Designing a minibinder against uroporphyrinogen-III synthase

The target was uroporphyrinogen-III synthase from Thalassobacillus.

Target sequence: MGALTGRNILVTRAQSQAASLSEKIMQAGGTPIEVPLLHFALRNNQENKHYVEQLHEYAWIFFTSSNGVRFFFKLWDKKARAWPEQLKVGAVGEKTEKMLLKYGVSADFVPSTYTAEVMADEFLKNYNNPGPLLLVRGNRSRDVLPEAMKGHVFFQSMTVYDTLLAKDHSPLIKTLENLEIDAYTFTSPSTVEAFVRLCDKHTAFYKFLSVPCVCIGPTTEEKAKQEGFLNILMSEQSYTIEGMTELMECYFREKG

Starting binder sequence: MTALQKYYKLVEALFDGLDDIPVPEGIKEMNKLADEVEKETGDEELAKTLKKNAEKVKKELKQ

The two are predicted to dock like this:
Amino acid sequence: MGALTGRNILVTRAQSQAASLSEKIMQAGGTPIEVPLLHFALRNNQENKHYVEQLHEYAWIFFTSSNGVRFFFKLWDKKARAWPEQLKVGAVGEKTEKMLLKYGVSADFVPSTYTAEVMADEFLKNYNNPGPLLLVRGNRSRDVLPEAMKGHVFFQSMTVYDTLLAKDHSPLIKTLENLEIDAYTFTSPSTVEAFVRLCDKHTAFYKFLSVPCVCIGPTTEEKAKQEGFLNILMSEQSYTIEGMTELMECYFREKG
Amino acid sequence: MTALQKYYKLVEALFDGLDDIPVPEGIKEMNKLADEVEKETGDEELAKTLKKNAEKVKKELKQ
């Protein structure tokens, strides 16, 4: 029998990444309860309509993630507008490049690394006076590339999606009310914050904080401490899903 | 911020699934940061552990 037999473990990761942790929990005999706390919402506003209408004014469009591609093309109506012939395309990462191909767009520049200084240096080395650049991003995208490009390239940032808390009637509250959760798993400070914001007005909130939580790393652990979780598990030696699972196995084996 | 602190934040960002870090590129950066940790601390065994951790993260995120 696995060490997590009979244990309900909350999995709070985004759906695209939840499978690996859930599989490890199941392999240990536990029951993963998947409750995504955040979702992506299209930002369909006048500013973005303007960027789409003016796309022909740009020499470059840059995509730093597959989400940026997906949401940009929710705004782009190929029936209404032809893709500008002069527009060159930058794609950060193979997943982003593959997503663009699903929409019939080939990348002209794919940097060798994610490090912003290296990306900026590679771009500027290959393209002299590149002209106006439109950077497609989400509201929580890191500013590393904009910071590295500032003063070297004329660019504007187009935020095409927002990362938001789950809507009202959150599955989280129903889960916490209807199931005895033996442990929470947190893979980022954002998931800790989302958990608290979704349930901190609930009358049992402080009871929820007494349930053990497993944090993937030190900054997630620090956030959990700040939010008042009473029982926090975190490995100093391994920042992996395997390490989180091993911590839970050890913890529940000792608790019976 | 030390190289070790940058390493922690990068791992968490990779598992977050909410940002713009492509996984293969993130793994390359983890290995670079492990080398920087060795330069900053002189701790070869820690750097080896961090590189082994990066390989595990790579496998976990490929699914």

All structures and binding outcomes described here were computed, not measured.

The first round made the replacement F15K in the starting binder, and predicted binding went down sharply. Phe15, in the binder's first helix, had rested against the target's Ile216, Thr240 and Ile241. With lysine there, the binder could not be placed reliably on the target. A charged side chain was probably a poor fit for this largely nonpolar patch, and the starting design remained the current lead.

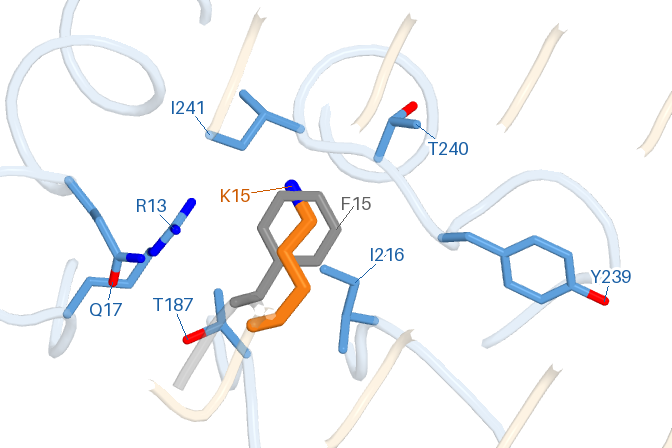
F15K is shown with the old side chain in gray, the new one in orange and target residues, including Ile216, Thr240 and Ile241, in blue. These views use one predicted model apiece and draw its polar contacts as dashes; the text goes by what most predictions agree on, which may be fewer bonds.

In the second round, the binder with E60H was predicted to underperform the current lead by a wide margin. Glu60, in the binder's third helix, had touched the target's Thr240 and Ile241 and hydrogen bonded to the backbone of Ile241 and Glu242. Histidine gave no dependable model of the complex. A carboxylate suits the exposed backbone amides at the start of a helix, and that benefit seemingly outweighed any repulsion from the target's nearby Glu242.

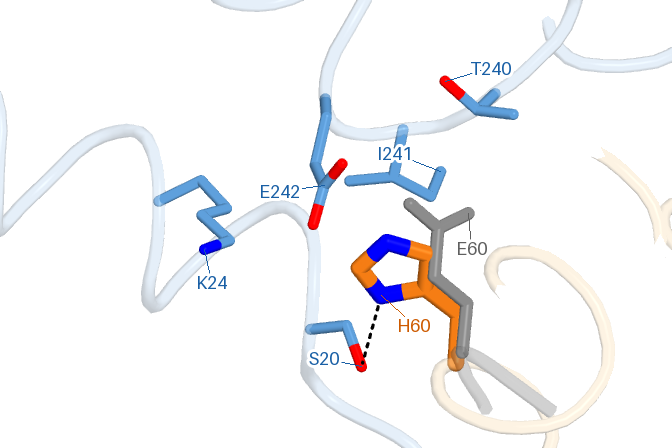
E60H is shown with the target's Thr240, Ile241 and Glu242.

Modelled binding after Y8L, in the third round, remained comparable. Leucine at this first-helix position met the target's Pro218 and Tyr239 just as tyrosine had, although the binder's neighboring Tyr7 lost touch with Tyr239. An aromatic ring thus appeared dispensable at position 8, but the replacement offered no gain and was not kept.

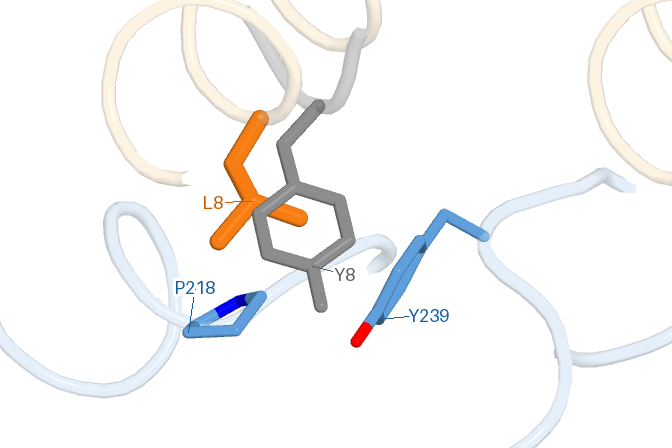
Y8L is shown with the target's Pro218 and Tyr239.

When L18I was applied in the fourth round, predicted binding went up. Leu18, in the loop after the binder's first helix, had lain against the target's Phe40 and Thr163, whereas isoleucine only grazed Ser65, Arg140, Ser141, Arg142 and Tyr161. Elsewhere, the binder's Glu12 gained contact with the target's Ile216, and its Asp19 formed a hydrogen bond to the target's Tyr114. Isoleucine's own contacts did not explain the gain, though its branch near the backbone may have reshaped the loop. L18I was carried forward in the current lead.

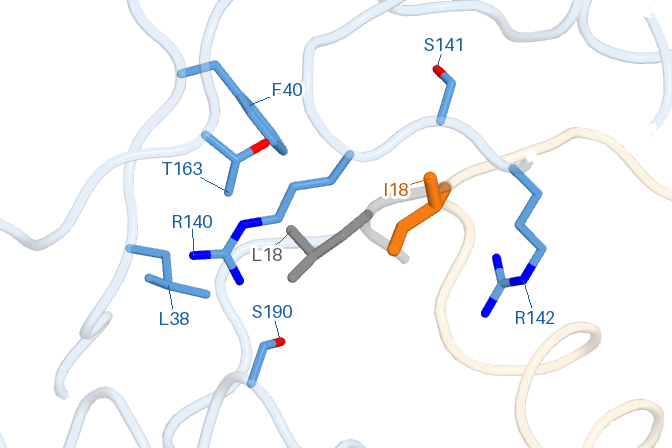
L18I is shown with the target's Leu38, Phe40, Arg140, Arg142 and Thr163.

In the fifth round, the binder with A13G roughly matched the current lead in predicted binding. Ala13, in the first helix, had touched the target's Arg142, while glycine made no lasting contact. The binder shifted, its Asp16 reaching the target's Ser188 and its Ile18 reaching Leu38. Meanwhile its Asp19 lost hydrogen bonds to the target's Tyr114 and Arg142, and its Asp20 no longer lay against Lys95. These changes may have cancelled out, and alanine stayed.

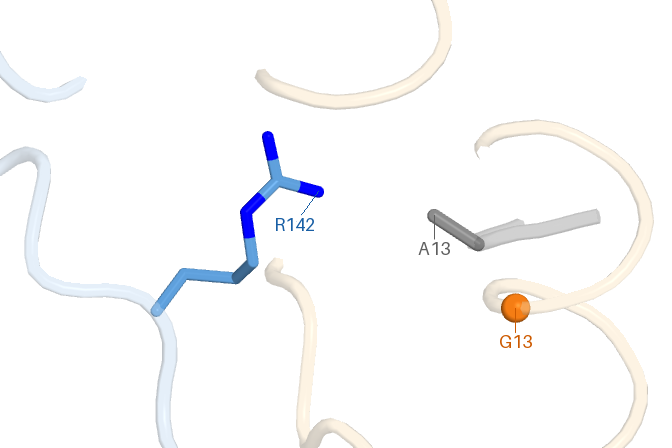
A13G is shown with the target's Arg142.

Computed binding after I21F, in the sixth round, deteriorated. Ile21 in the binder's loop had leaned on the target's Tyr114, and phenylalanine reached both Tyr114 and Arg142. The binder's Asp16 and Ile18 also gained contacts. However, its Asp19 and Asp20 lost hydrogen bonds to the target's Tyr114 and Thr96 respectively, and its Glu25 left Ser112. The larger ring may have disturbed its neighbors more than the added contacts could repay.

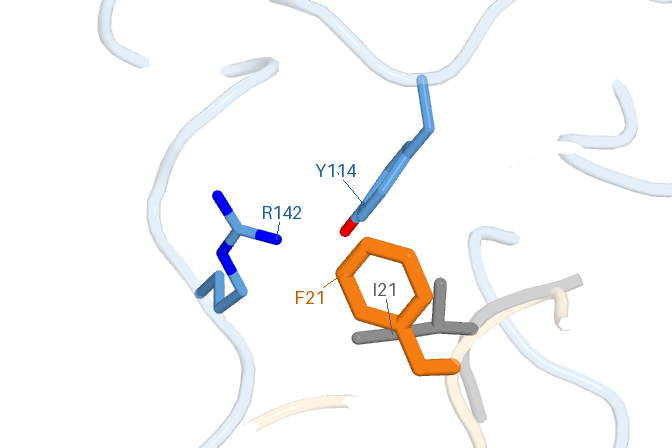
I21F is shown with the target's Tyr114 and Arg142, the old binder laid onto the new pose.

When E12Y was applied in the seventh round, predicted binding fell steeply. Glu12, in the binder's first helix, had nestled against the target's Ile216, Gly217 and Thr219, hydrogen bonding to both the backbone and side chains of Thr219 and Thr220. With tyrosine, no trustworthy bound arrangement emerged. These threonines lie at the start of a target helix, where a bulky, neutral ring presumably could not stand in for a carboxylate.

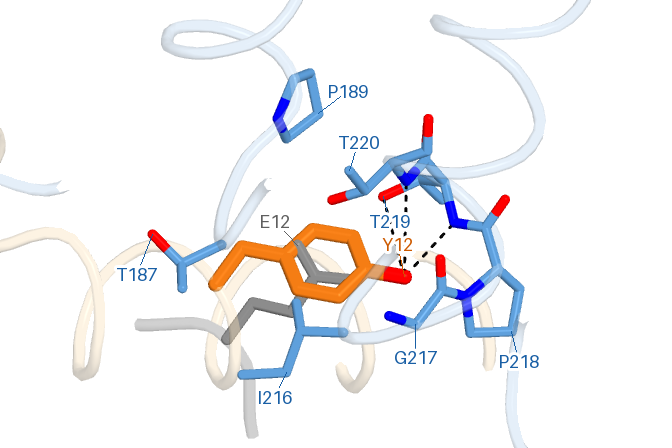
E12Y is shown with the target's Ile216, Gly217, Thr219 and Thr220.

In the eighth round, the binder with D20A was predicted to underperform the current lead. Asp20 in the loop had contacted the target's Gly93 and Lys95, with hydrogen bonds to the backbone of Thr64, Glu94, Lys95 and Thr96 and to the Thr96 side chain. Alanine merely brushed Ser65 and Ser141. The binder moved, gaining contacts through its Asp16 and Ile18 but losing others through Tyr7, Glu12 and Ala13. The aspartate had likely helped to hold the loop against this polar surface.

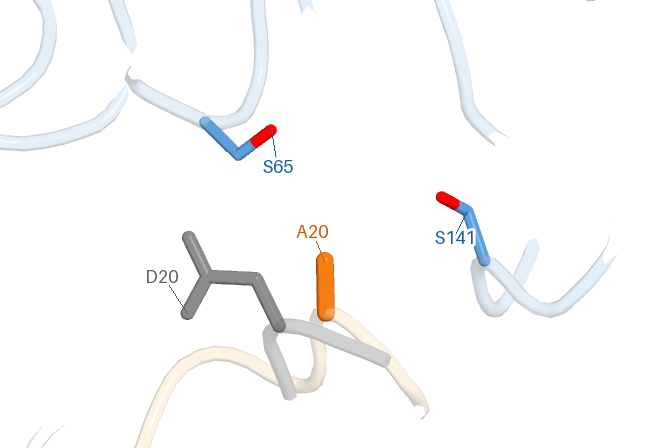
D20A is shown with the target's Ser65 and Ser141, the old binder laid onto the new pose.

Predicted binding after F15I, in the ninth round, improved greatly. Isoleucine kept phenylalanine's contacts with the target's Ile216 and Ile241, but gave up Thr240 and a backbone hydrogen bond to Arg13. The binder's adjacent Asp16 now met the target's Thr187 and Ser188 and hydrogen bonded to Thr187, while its Ala13 and Asp19 lost contacts. Taken with the lysine result, this suggested that the patch favored a nonpolar side chain, and that a smaller one let the helix seat better. F15I joined L18I in the current lead.

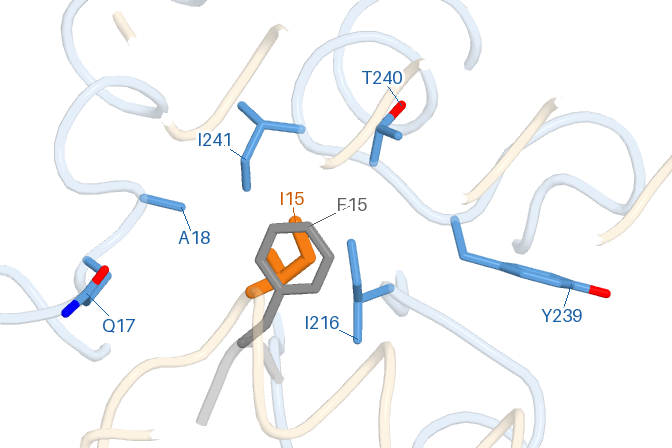
F15I is shown with the target's Ile216, Thr240 and Ile241.

When E25R was applied in the tenth round, modelled binding went down. Glu25, in the binder's second helix, had touched the target's Thr113. Arginine kept that contact, added Ser112 and hydrogen bonded to the backbone of Val92 and Pro111, and the binder's Leu10 and Asp20 gained contacts too. Yet its Asp16 no longer pressed against the target's Thr187 and Ser188, and its Pro22 left Tyr114. Those losses possibly outweighed the gains, which is a reason to inspect the whole interface after any replacement.

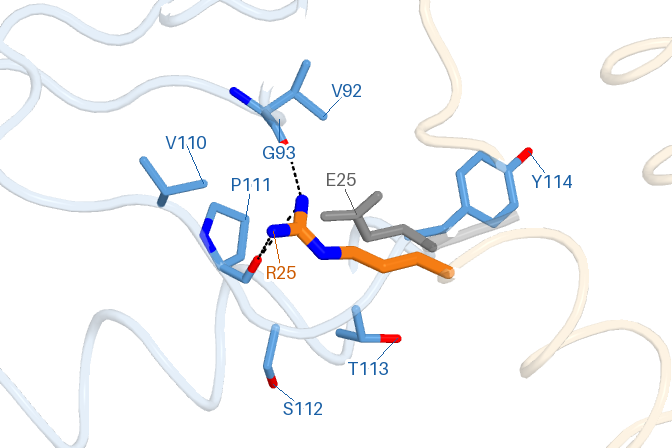
E25R is shown with the target's Val92, Pro111, Ser112 and Thr113.

In the eleventh round, the binder with I15Q fell far short of the current lead in predicted binding. Gln15 still reached the target's Ile216 and made a backbone hydrogen bond to Arg13, but lost Ile241. Other contacts were traded, with the binder's Tyr8 gaining a hydrogen bond to the target's Tyr239 and its Ile18 leaving Phe40. Like lysine, glutamine brought a polar group to a patch that apparently preferred hydrocarbon.

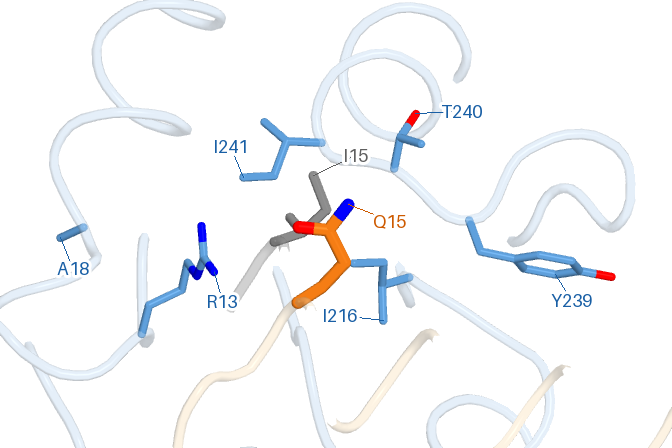
I15Q is shown with the target's Arg13, Ile216 and Ile241.

Computed binding after P22T, in the twelfth round, deteriorated severely. Pro22 in the binder's loop had sat against the target's Gly93 and Tyr114, while threonine only skimmed Val92 and Tyr114. The binder's Asp20 also lost its hydrogen bond to the target's Ser66 backbone, and its Glu25 left Thr113. Proline's ring probably supplied both a nonpolar surface and the stiffness to position nearby residues.

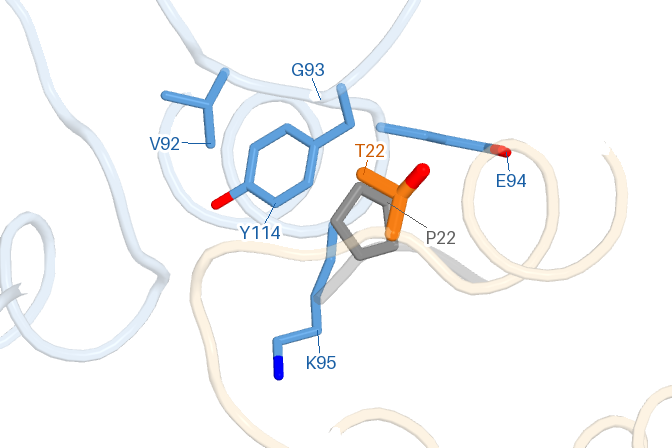
P22T is shown with the target's Val92, Gly93 and Tyr114.

When E12D was applied in the thirteenth round, predicted binding dropped sharply. Glu12 had still been hydrogen bonded to the target's Thr219 and Thr220, but with aspartate the binder's placement became uncertain. Aspartate keeps the charge and is one carbon shorter, so reach seemed to matter here in addition to charge.

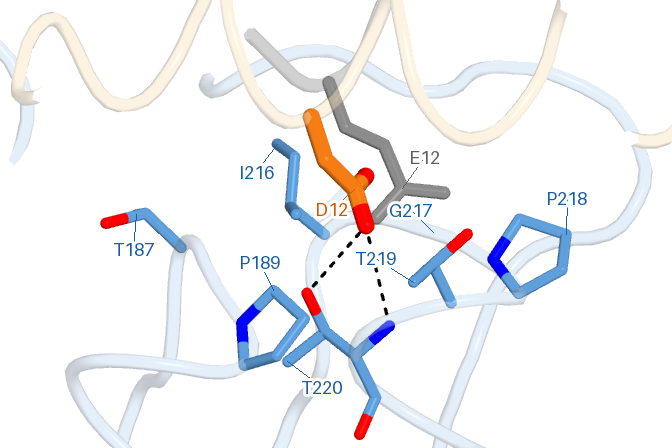
E12D is shown with the target's Gly217, Pro218, Thr219 and Thr220.

In the fourteenth round, the binder with V11S was predicted to outbind the current lead. Val11, in the first helix, had rested on the target's Tyr239, which serine hardly reached. The binder's Asp16 gained a backbone hydrogen bond to the target's Arg13. A smaller side chain may have let the helix settle differently, although the contacts gave no clear explanation. V11S was carried forward.

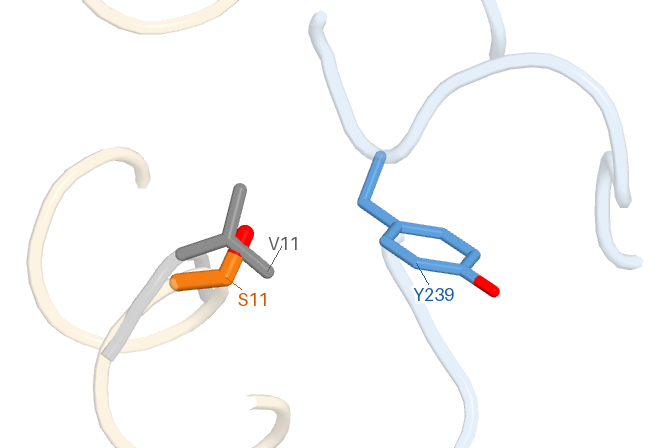
V11S is shown with the target's Tyr239.

Modelled binding after E12A, in the fifteenth round, deteriorated greatly. Glu12 had lain along the target's Ile216 through Thr219 and hydrogen bonded to Thr219 and Thr220. Alanine, whose side chain cannot form such bonds, yielded no reliable complex. Together with tyrosine and aspartate, it pointed to a need for a carboxylate at glutamate's length.

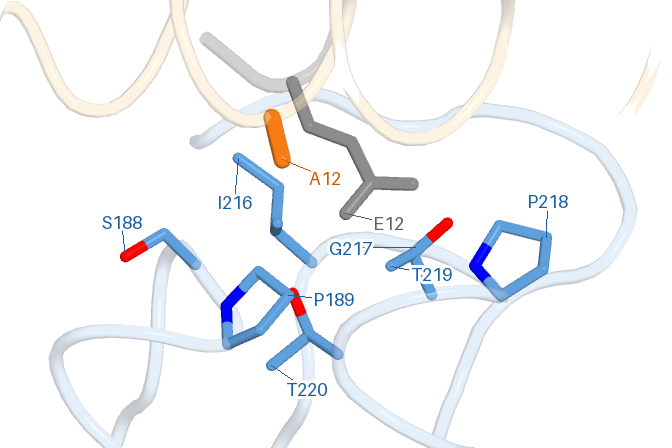
E12A is shown with the target's Ile216, Pro218, Thr219 and Thr220.

The best design overall carried V11S, F15I and L18I, and was predicted to bind far better than the starting binder.

Final binder sequence: MTALQKYYKLSEALIDGIDDIPVPEGIKEMNKLADEVEKETGDEELAKTLKKNAEKVKKELKQ

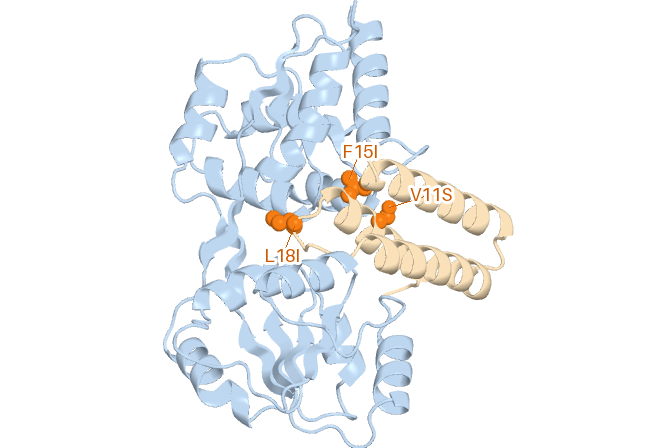
The final complex is shown with the target in pale blue, the binder in pale orange and the side chains that differ from the start as orange spheres.

The predictions favored a binder that offered glutamates to the starts of two target helices, with Glu12 at the target's Thr219 and Thr220, and Glu60 at its Ile241 and Glu242. Binder position 15 did best with a compact nonpolar side chain, isoleucine, against the target's Ile216 and Ile241. Beside the target's Tyr239, binder position 8 accepted tyrosine or leucine, and position 11 did better with serine than valine.

In the binder's loop, the predictions favored Ile18, which finally rested on the target's Leu38, Phe40 and Thr163, along with Ile21 and Pro22 against the target's Tyr114. They also favored Asp20, which ended up hydrogen bonded to the target's Ser66 and Asn67 and paired with Lys95. The binder's Asp16 and Asp19 formed salt bridges with the target's Arg13 and Arg140 respectively, though neither aspartate was ever replaced.

The computed outcomes argued against replacing Glu12, even with aspartate, and against histidine at binder position 60, polar or charged side chains at 15, alanine at 20, a bulky ring at 21, threonine at 22 and arginine at 25.